# Mutations of a minibinder against an SRPBCC domain protein

The binder covered a surface of aromatic side chains and methionine, bordered by acidic residues and the N-terminal tail, on an SRPBCC domain-containing protein from a Gemmatimonadota bacterium. The starting minibinder had 94 residues and met this surface with three helices and a loop.

Target sequence: MSDQNATEKLRYSITINASREQVWQALFEDESFRRWTSLFAEGSYFVGDWSEGSEIRFLNAGTDGMISMIDANRPHEFMSIRHLGYIVNGVEDTESDEVKAWTPAFENYTLKDADGGTHLTVETDTFNDFVEYFNETWPKGLDEIKRIAES

Starting binder sequence: DKEKIKKLKKIFKKRMKKILKRAKKEKKGLSKEEKKKLYKEVVFEVRAYLSGFIAWFIRNGSFGGNPDDDKEFYELLKKEAKKILKKIDKLFSQ

Backbone model:
């Protein structure tokens, strides 16, 4: 049986007139994270630790969210988030066959020097059905990250 | 927000229709045992897609500022999935 719920890795990038450290802070510090992720999901925040191997959760105001693991953390260079499942109405699911059909899903951030600034690349696994939605939303998210980092 | 719900619902319903259409096509010519296996696979595909869609929505589409809107959307998706599962049940009942 062919997999009808096919995923693909999407890639978005932007050049930011700020140091890699400033872009890193804009991405992952609490206040700035809340600001730019709000363009995807209002009230989004994280609970947990960004250190490599740690569990981290990406929650909304209703405390539903993604249960994830930091797959790699190379400060100011690379962050890989491995999404493992979700929590809805207080019920965690990282083990069911249904959840395992779409996990792990990776969300990766790569930062490189670019002429005194930073070239940021985001790679994210998603269902093919969301490609058009992400093509509209990720550029806006990247613009906000740029705005935060350059201010 | 109403436009976001409409767009996401359309995406979900389109996939549900594709799953049903594929099931109808693949069912043709199968033995009783093969139909039983296909039924289980199609039901799982619907449930797995619902699971992944909810997860994606939580991360990338949640209204956030009003948790009741998120909850209503989850229930909408579950209802749509249930409708397709009923059609799948009917398709595989002989």
């Amino acid at each position: 049986m062919s997999d009808q719920n096919a995923t693909e890795k999407l890639r978005y990038s932007i050049t930011i007139n700020a140091s890699r450290e400033q872009v890193w802070q804009a991405l992952f510090e609490d206040e700035s994270f809340r600001r730019w992720t709000s363009l995807f999901a209002e009230g989004s925040y994280f609970v947990g630790d960004w250190s490599e191997g740690s569990e981290i959760r990406f929650l909304n105001a209703g405390t539903d969210g993604m249960i994830s693991m930091i797959d790699a953390n190379r400060p100011h260079e690379f962050m890989s988030i491995r999404h493992l499942g979700y929590i809805v109405n207080g019920v965690e699911d990282t083990e069911s066959d249904e959840v395992k059909a779409w996990t792990p899903a990776f969300e990766n951030y790569t930062l490189k020097d670019a002429d005194g600034g930073t070239h940021l690349t985001v790679e994210t696994d998603t269902f093919n059905d969301f490609v058009e939605y992400f093509n509209e939303t990720w550029p806006k998210g990247l613009d906000e990250i740029k705005r935060i980092a350059e201010s | 927000d109403k436009e976001k719900i409409k767009k996401l619902k359309k995406i979900f319903k389109k996939r549900m229709k594709k799953i049903l259409k594929r099931a109808k096509k693949e069912k043709k010519g199968l033995s009783k045992e093969e139909k039983k296996k296909l039924y289980k696979e199609v039901v799982f595909e619907v449930r797995a897609y619902l699971s992944g869609f909810i997860a994606w929505f939580i991360r990338n589409g949640s209204f956030g500022g009003n948790p009741d809107d998120d909850k209503e959307f989850y229930e909408l998706l579950k209802k749509e999935a249930k409708k397709i599962l009923k059609k799948i049940d009917k398709l595989f009942s002989q």

All structures and binding outcomes were computational predictions, and none was measured. Each design was made from, and compared with, the best design so far, called the reference. Mutated residues always belonged to the binder.

## 1. Positions 53, 55 and 67

Phe53 to Gln, Ala55 to Val and Pro67 to Asn gave much lower predicted affinity. Gln53 stayed against target Phe130, replacing an aromatic pairing with a probably less suitable polar one. Val55 additionally reached target Met66, while Asn67 lost proline's contact with target Gly62. The starting design remained the reference.

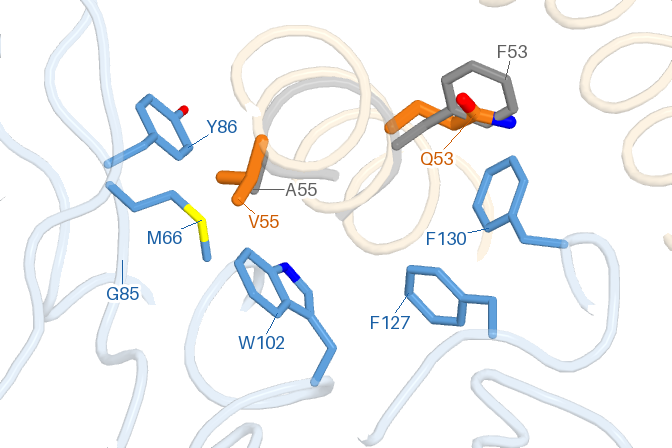
Ala55 to Val and Phe53 to Gln, with old side chains gray, new ones orange and target residues, including Met66, Tyr86, Trp102 and Phe130, blue. The close-ups each come from a single predicted structure, whose polar contacts are dashed; only those that persist from model to model count as bonds in the text.

## 2. Positions 4, 58 and 74

The design with Lys4 to His, Ile58 to Glu and Tyr74 to Asn ranked far worse. Ile58 had rested against target Asp64 and Gly65. Glu58 hydrogen-bonded to target Asn60 but placed a negative charge beside Asp64, a plausible source of repulsion. Asn74 kept a hydrogen bond to that aspartate but lost target Val88, and His4 moved against target Tyr133.

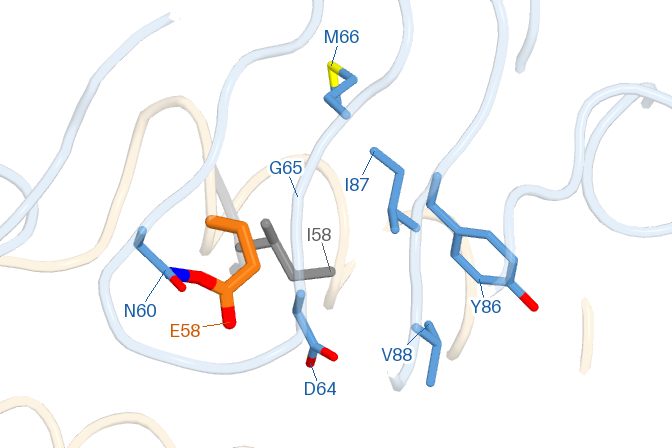
Ile58 to Glu beside target Asn60, Asp64 and Gly65.

## 3. Positions 49 and 53

Tyr49 to Asp with Phe53 to Met was predicted to weaken binding. Tyr49, in helix 2, had lain against target Asn5, Phe127 and Asp129 and hydrogen-bonded to the last. The short aspartate hardly reached this patch. Met53 still met target Phe130, though perhaps less snugly than a flat ring.

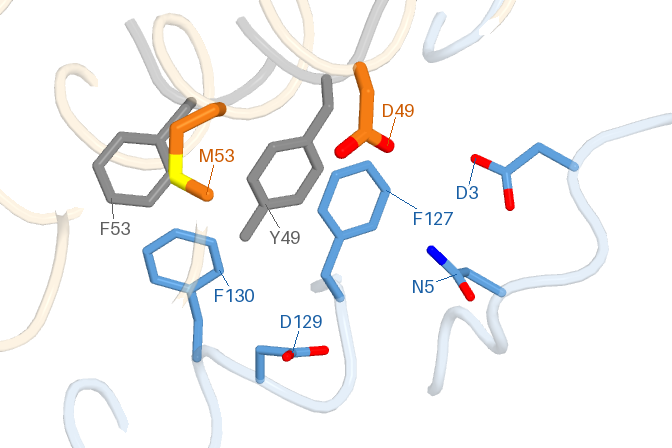
Tyr49 to Asp and Phe53 to Met with target Asn5, Phe127, Asp129 and Phe130.

## 4. Positions 41, 44 and 53

Together, Glu41 to Phe, Phe44 to Tyr and Phe53 to Leu were computed to be unfavorable. Phe41 found target Met1, but Tyr44 retained only Asp97 from a target patch that had included Glu98 and Ala101. Leu53 remained against target Phe130. Hydrogen bonds to target Gln4 and Asn5 also disappeared, so several losses may have contributed.

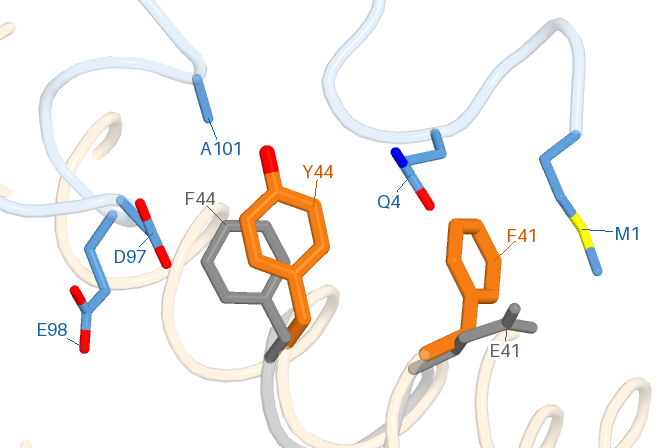
Phe44 to Tyr and Glu41 to Phe near target Met1, Asp97, Glu98 and Ala101.

## 5. Positions 61 and 74

With Gly61 to Met and Tyr74 to Leu, predicted affinity was higher, and both mutations entered the reference. Gly61, in the loop after helix 2, had only grazed the surface, whereas methionine extended onto target Phe130, Tyr133 and Phe134. Covering these rings with a flexible nonpolar side chain probably outweighed the loss of Tyr74's hydrogen bond to target Asp64, although neither mutation was tested alone.

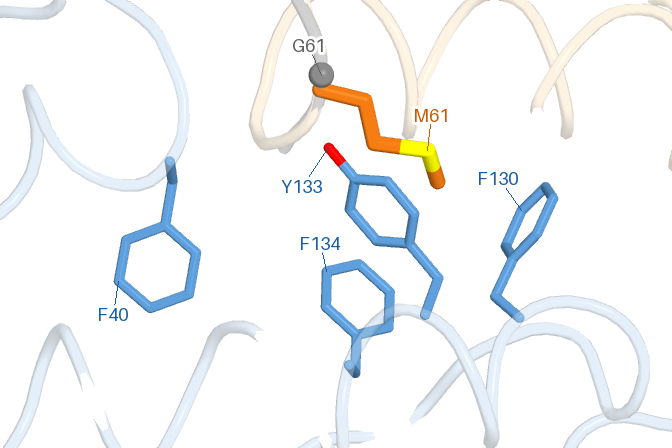
Gly61 to Met among target Phe40, Phe130, Tyr133 and Phe134.

## 6. Positions 45, 54 and 67

Glu45 to Gly, Ile54 to Thr and Pro67 to Arg left predicted affinity about the same and were not retained. Position 45 lost its backbone hydrogen bond to target Asn5, and Thr54 withdrew from target Tyr86. Arg67 touched target Gly62 but no longer Ala61. These contacts may have been dispensable, or their loss offset elsewhere.

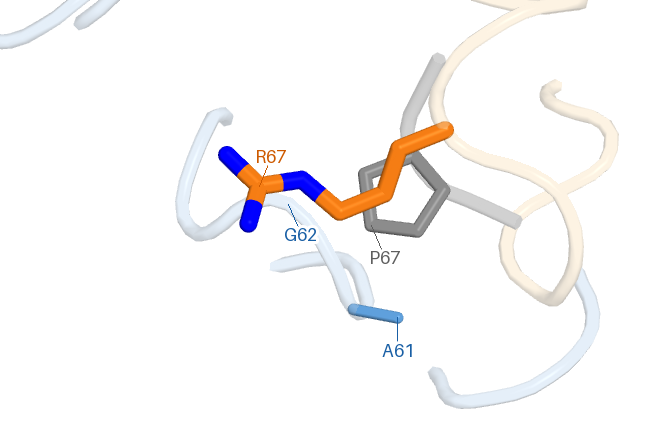
Pro67 to Arg next to target Ala61 and Gly62.

## 7. Positions 22, 53 and 58

The combination of Arg22 to Glu, Phe53 to Gln and Ile58 to Leu ranked worse. Leu58 preserved the contacts with target Asp64 and Gly65, making the other mutations likelier causes. Glu22 lost target Gln4, and Gln53 again set an amide against target Phe130. Helix 1 also lost contacts with target Tyr133.

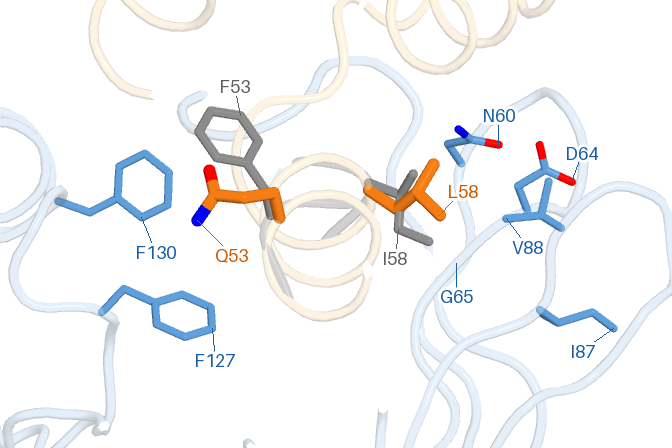
Ile58 to Leu and Phe53 to Gln with target Asp64, Gly65 and Phe130.

## 8. Positions 41 and 53

Glu41 to Leu with Phe53 to Gln was predicted to weaken binding greatly. Leu41 gave up glutamate's contact with target Met1. Gln53 still met target Phe130, but binder Ile11 no longer did, and binder Lys7 and Leu8 left target Tyr133. Phe53 may therefore have helped seat helix 1 against these rings.

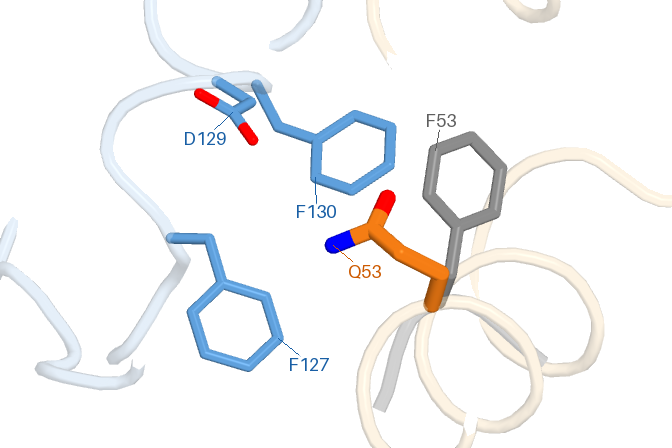
Phe53 to Gln beside target Phe127, Asp129 and Phe130.

## 9. Positions 52, 56 and 64

After Gly52 to Tyr, Trp56 to Phe and Gly64 to His, predicted affinity was lower. Tyr52 took up contacts with target Trp102, Thr126 and Phe127 that Trp56 had made, while Phe56 touched only target Phe130, Tyr133 and Phe134. His64 hydrogen-bonded to target Glu42, but the salt bridge from binder Lys7 to target Glu136 broke. Added bulk at position 52 possibly displaced its neighbors.

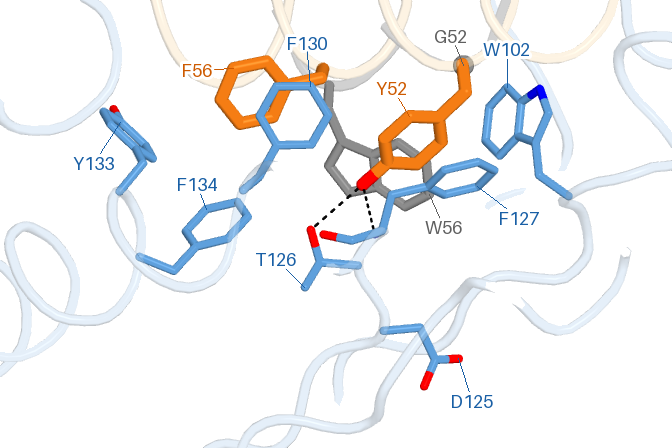
Trp56 to Phe and Gly52 to Tyr with target Trp102, Thr126, Phe127 and Phe130.

## 10. Positions 48, 59 and 70

Ala48 to Leu, Arg59 to Glu and Asp70 to Tyr were computed to be unfavorable as a set. Glu59 stayed against target Phe58 and Met66, but the charge reversal removed the salt bridge to target Glu107, a likely cost. Leu48's contacts with target Ala101 and Trp102, and Tyr70's hydrogen bonds to target Asn60 and Asp64, apparently did not compensate.

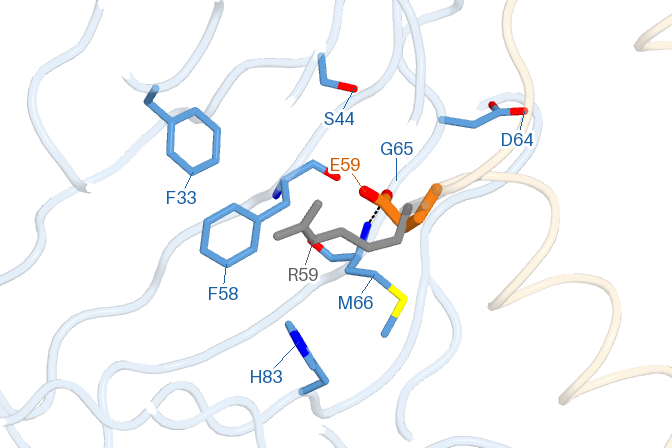
Arg59 to Glu near target Phe58, Met66 and His83.

## 11. Positions 45, 58 and 63

Glu45 to Tyr, Ile58 to Leu and Phe63 to Pro were together predicted to strengthen binding, and this design became the reference. Glu45 had offered only a backbone hydrogen bond to target Asn5. Tyrosine kept it and added packing and hydrogen bonds with target Gln4 and Asn5. Where Phe63 had skimmed target Glu42, Pro63 formed a backbone-to-backbone hydrogen bond, perhaps by stiffening the loop. Leu58 kept isoleucine's contacts, and individual contributions were unresolved.

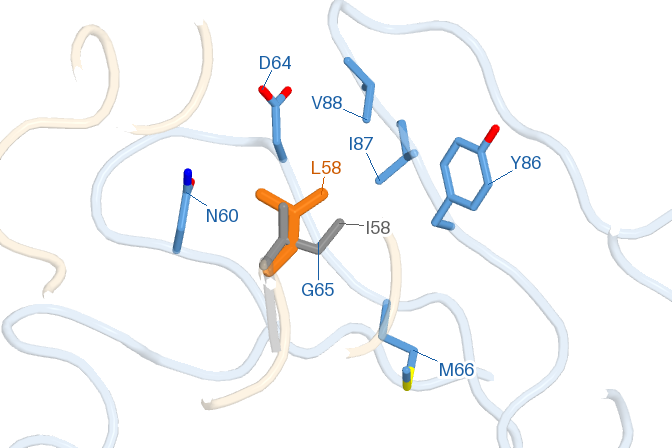
Ile58 to Leu beside target Asp64, Gly65 and Tyr86.

## 12. Positions 56 and 60

Trp56 to Phe with Asn60 to Phe ranked about level with the reference, which was kept. Phe56 could not replace the hydrogen bond to the backbone of target Asp125 but retained much of the nonpolar contact. Phe60 stayed against target Phe40 and Phe134 and added Glu107 and Tyr133, while helix 1 lost contacts. Gains and losses may have balanced.

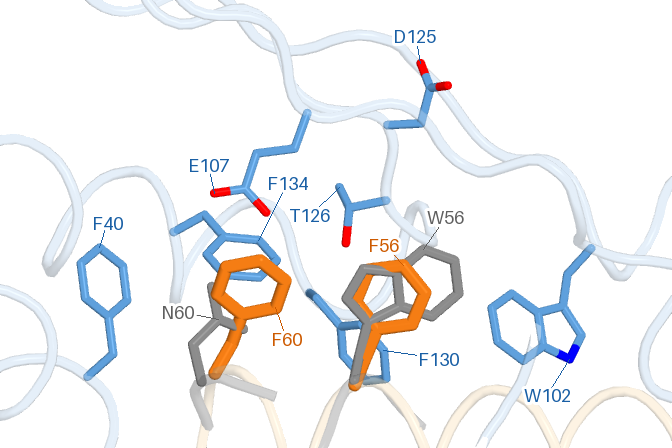
Trp56 to Phe and Asn60 to Phe with target Phe40, Trp102, Glu107 and Phe134.

## 13. Positions 22 and 56

Arg22 to Gln and Trp56 to Phe were computed to be roughly neutral and were not carried forward. Gln22 kept target Met1 but lost Gln4. Phe56 preserved tryptophan's contacts except those with target Phe134 and Asp125, suggesting that filling this site with a ring mattered more than the hydrogen bond.

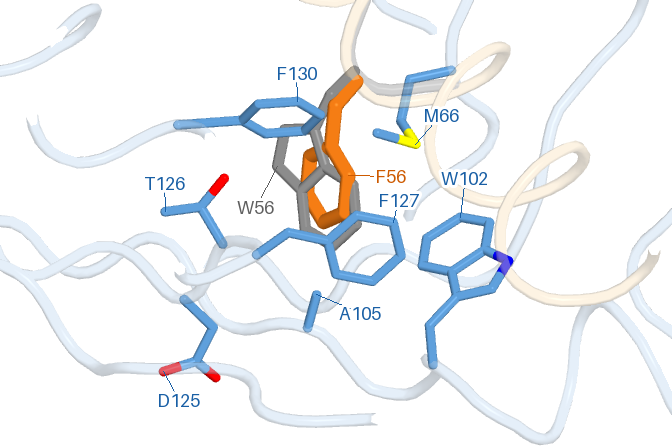
Trp56 to Phe among target Met66, Trp102, Ala105 and Phe130.

## 14. Positions 4, 44 and 59

With Lys4 to Arg, Phe44 to Leu and Arg59 to Lys, predicted affinity was essentially unchanged, and the reference stood. Lys59 maintained the salt bridge to target Glu107, consistent with a preference for positive charge there. Arg4 still hydrogen-bonded to the backbone of target Phe40, and Leu44 kept target Asp97 and Glu98 while losing Ala101.

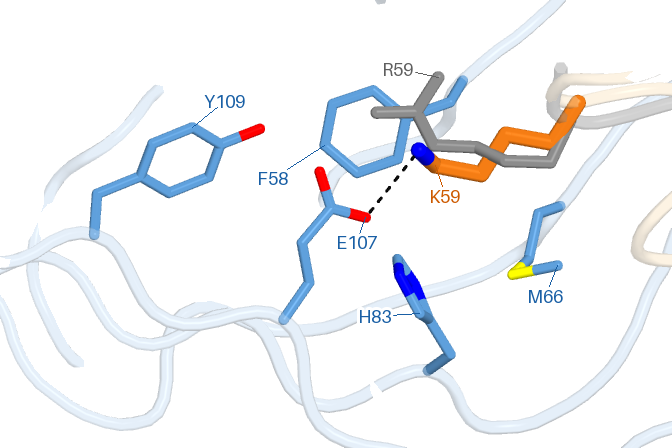
Arg59 to Lys near target Phe58, Met66, His83 and Glu107.

## 15. Positions 53 and 55

Phe53 to Gln with Ala55 to Trp ranked far worse. Trp55 extended alanine's contacts with target Tyr86 and Trp102 to Met66, His83 and Ala105, so broader contact did not ensure a better prediction. Crowding there, the polar Gln53 against target Phe130, or both could have been responsible.

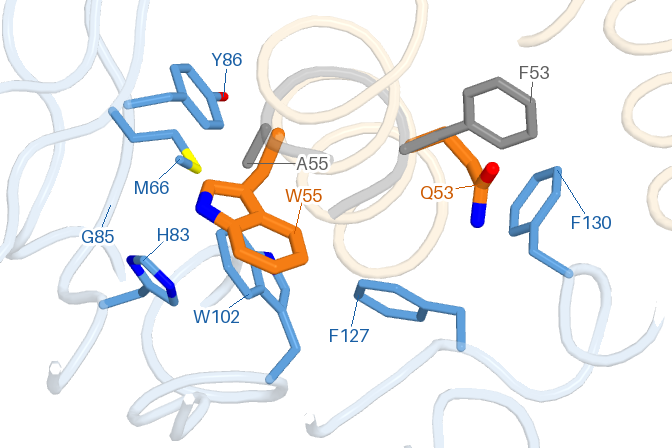
Ala55 to Trp and Phe53 to Gln with target Met66, His83, Tyr86, Trp102 and Phe130.

## Final design

Design 11 was the best overall and ranked better than the start. It carried Glu45 to Tyr, Ile58 to Leu, Gly61 to Met, Phe63 to Pro and Tyr74 to Leu, and its interface was predicted with confidence.

Final binder sequence: DKEKIKKLKKIFKKRMKKILKRAKKEKKGLSKEEKKKLYKEVVFYVRAYLSGFIAWFLRNMSPGGNPDDDKEFLELLKKEAKKILKKIDKLFSQ

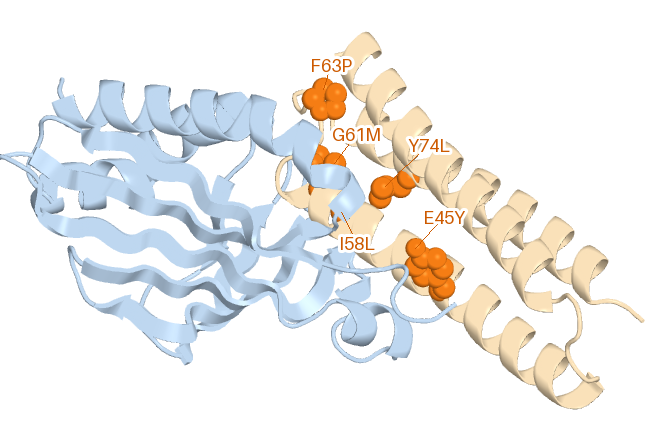
The final complex, with the target pale blue, the binder pale orange and side chains differing from the start as orange spheres.

## What the predictions favored

The predictions favored nonpolar coverage of the target's aromatic center by helix 2 and the following loop: Phe at binder position 53 against target Phe130, Trp or Phe at 56, and Met at 61. Around this core they favored a positive Arg or Lys at 59 facing target Glu107, Tyr at 49 beside target Asp129, and Ile or Leu at 58. Tyr at 45, along the target's N-terminal tail, and Pro at 63 accompanied a further predicted gain.

Every design replacing binder Phe53 with Gln, Met or Leu ranked worse or far worse. The predictions also argued against acidic residues at binder positions 49, 58 and 59, each near a target carboxylate, and more tentatively against added bulk at 52 and 55. Because mutations always came in groups, these positional preferences remained inferences.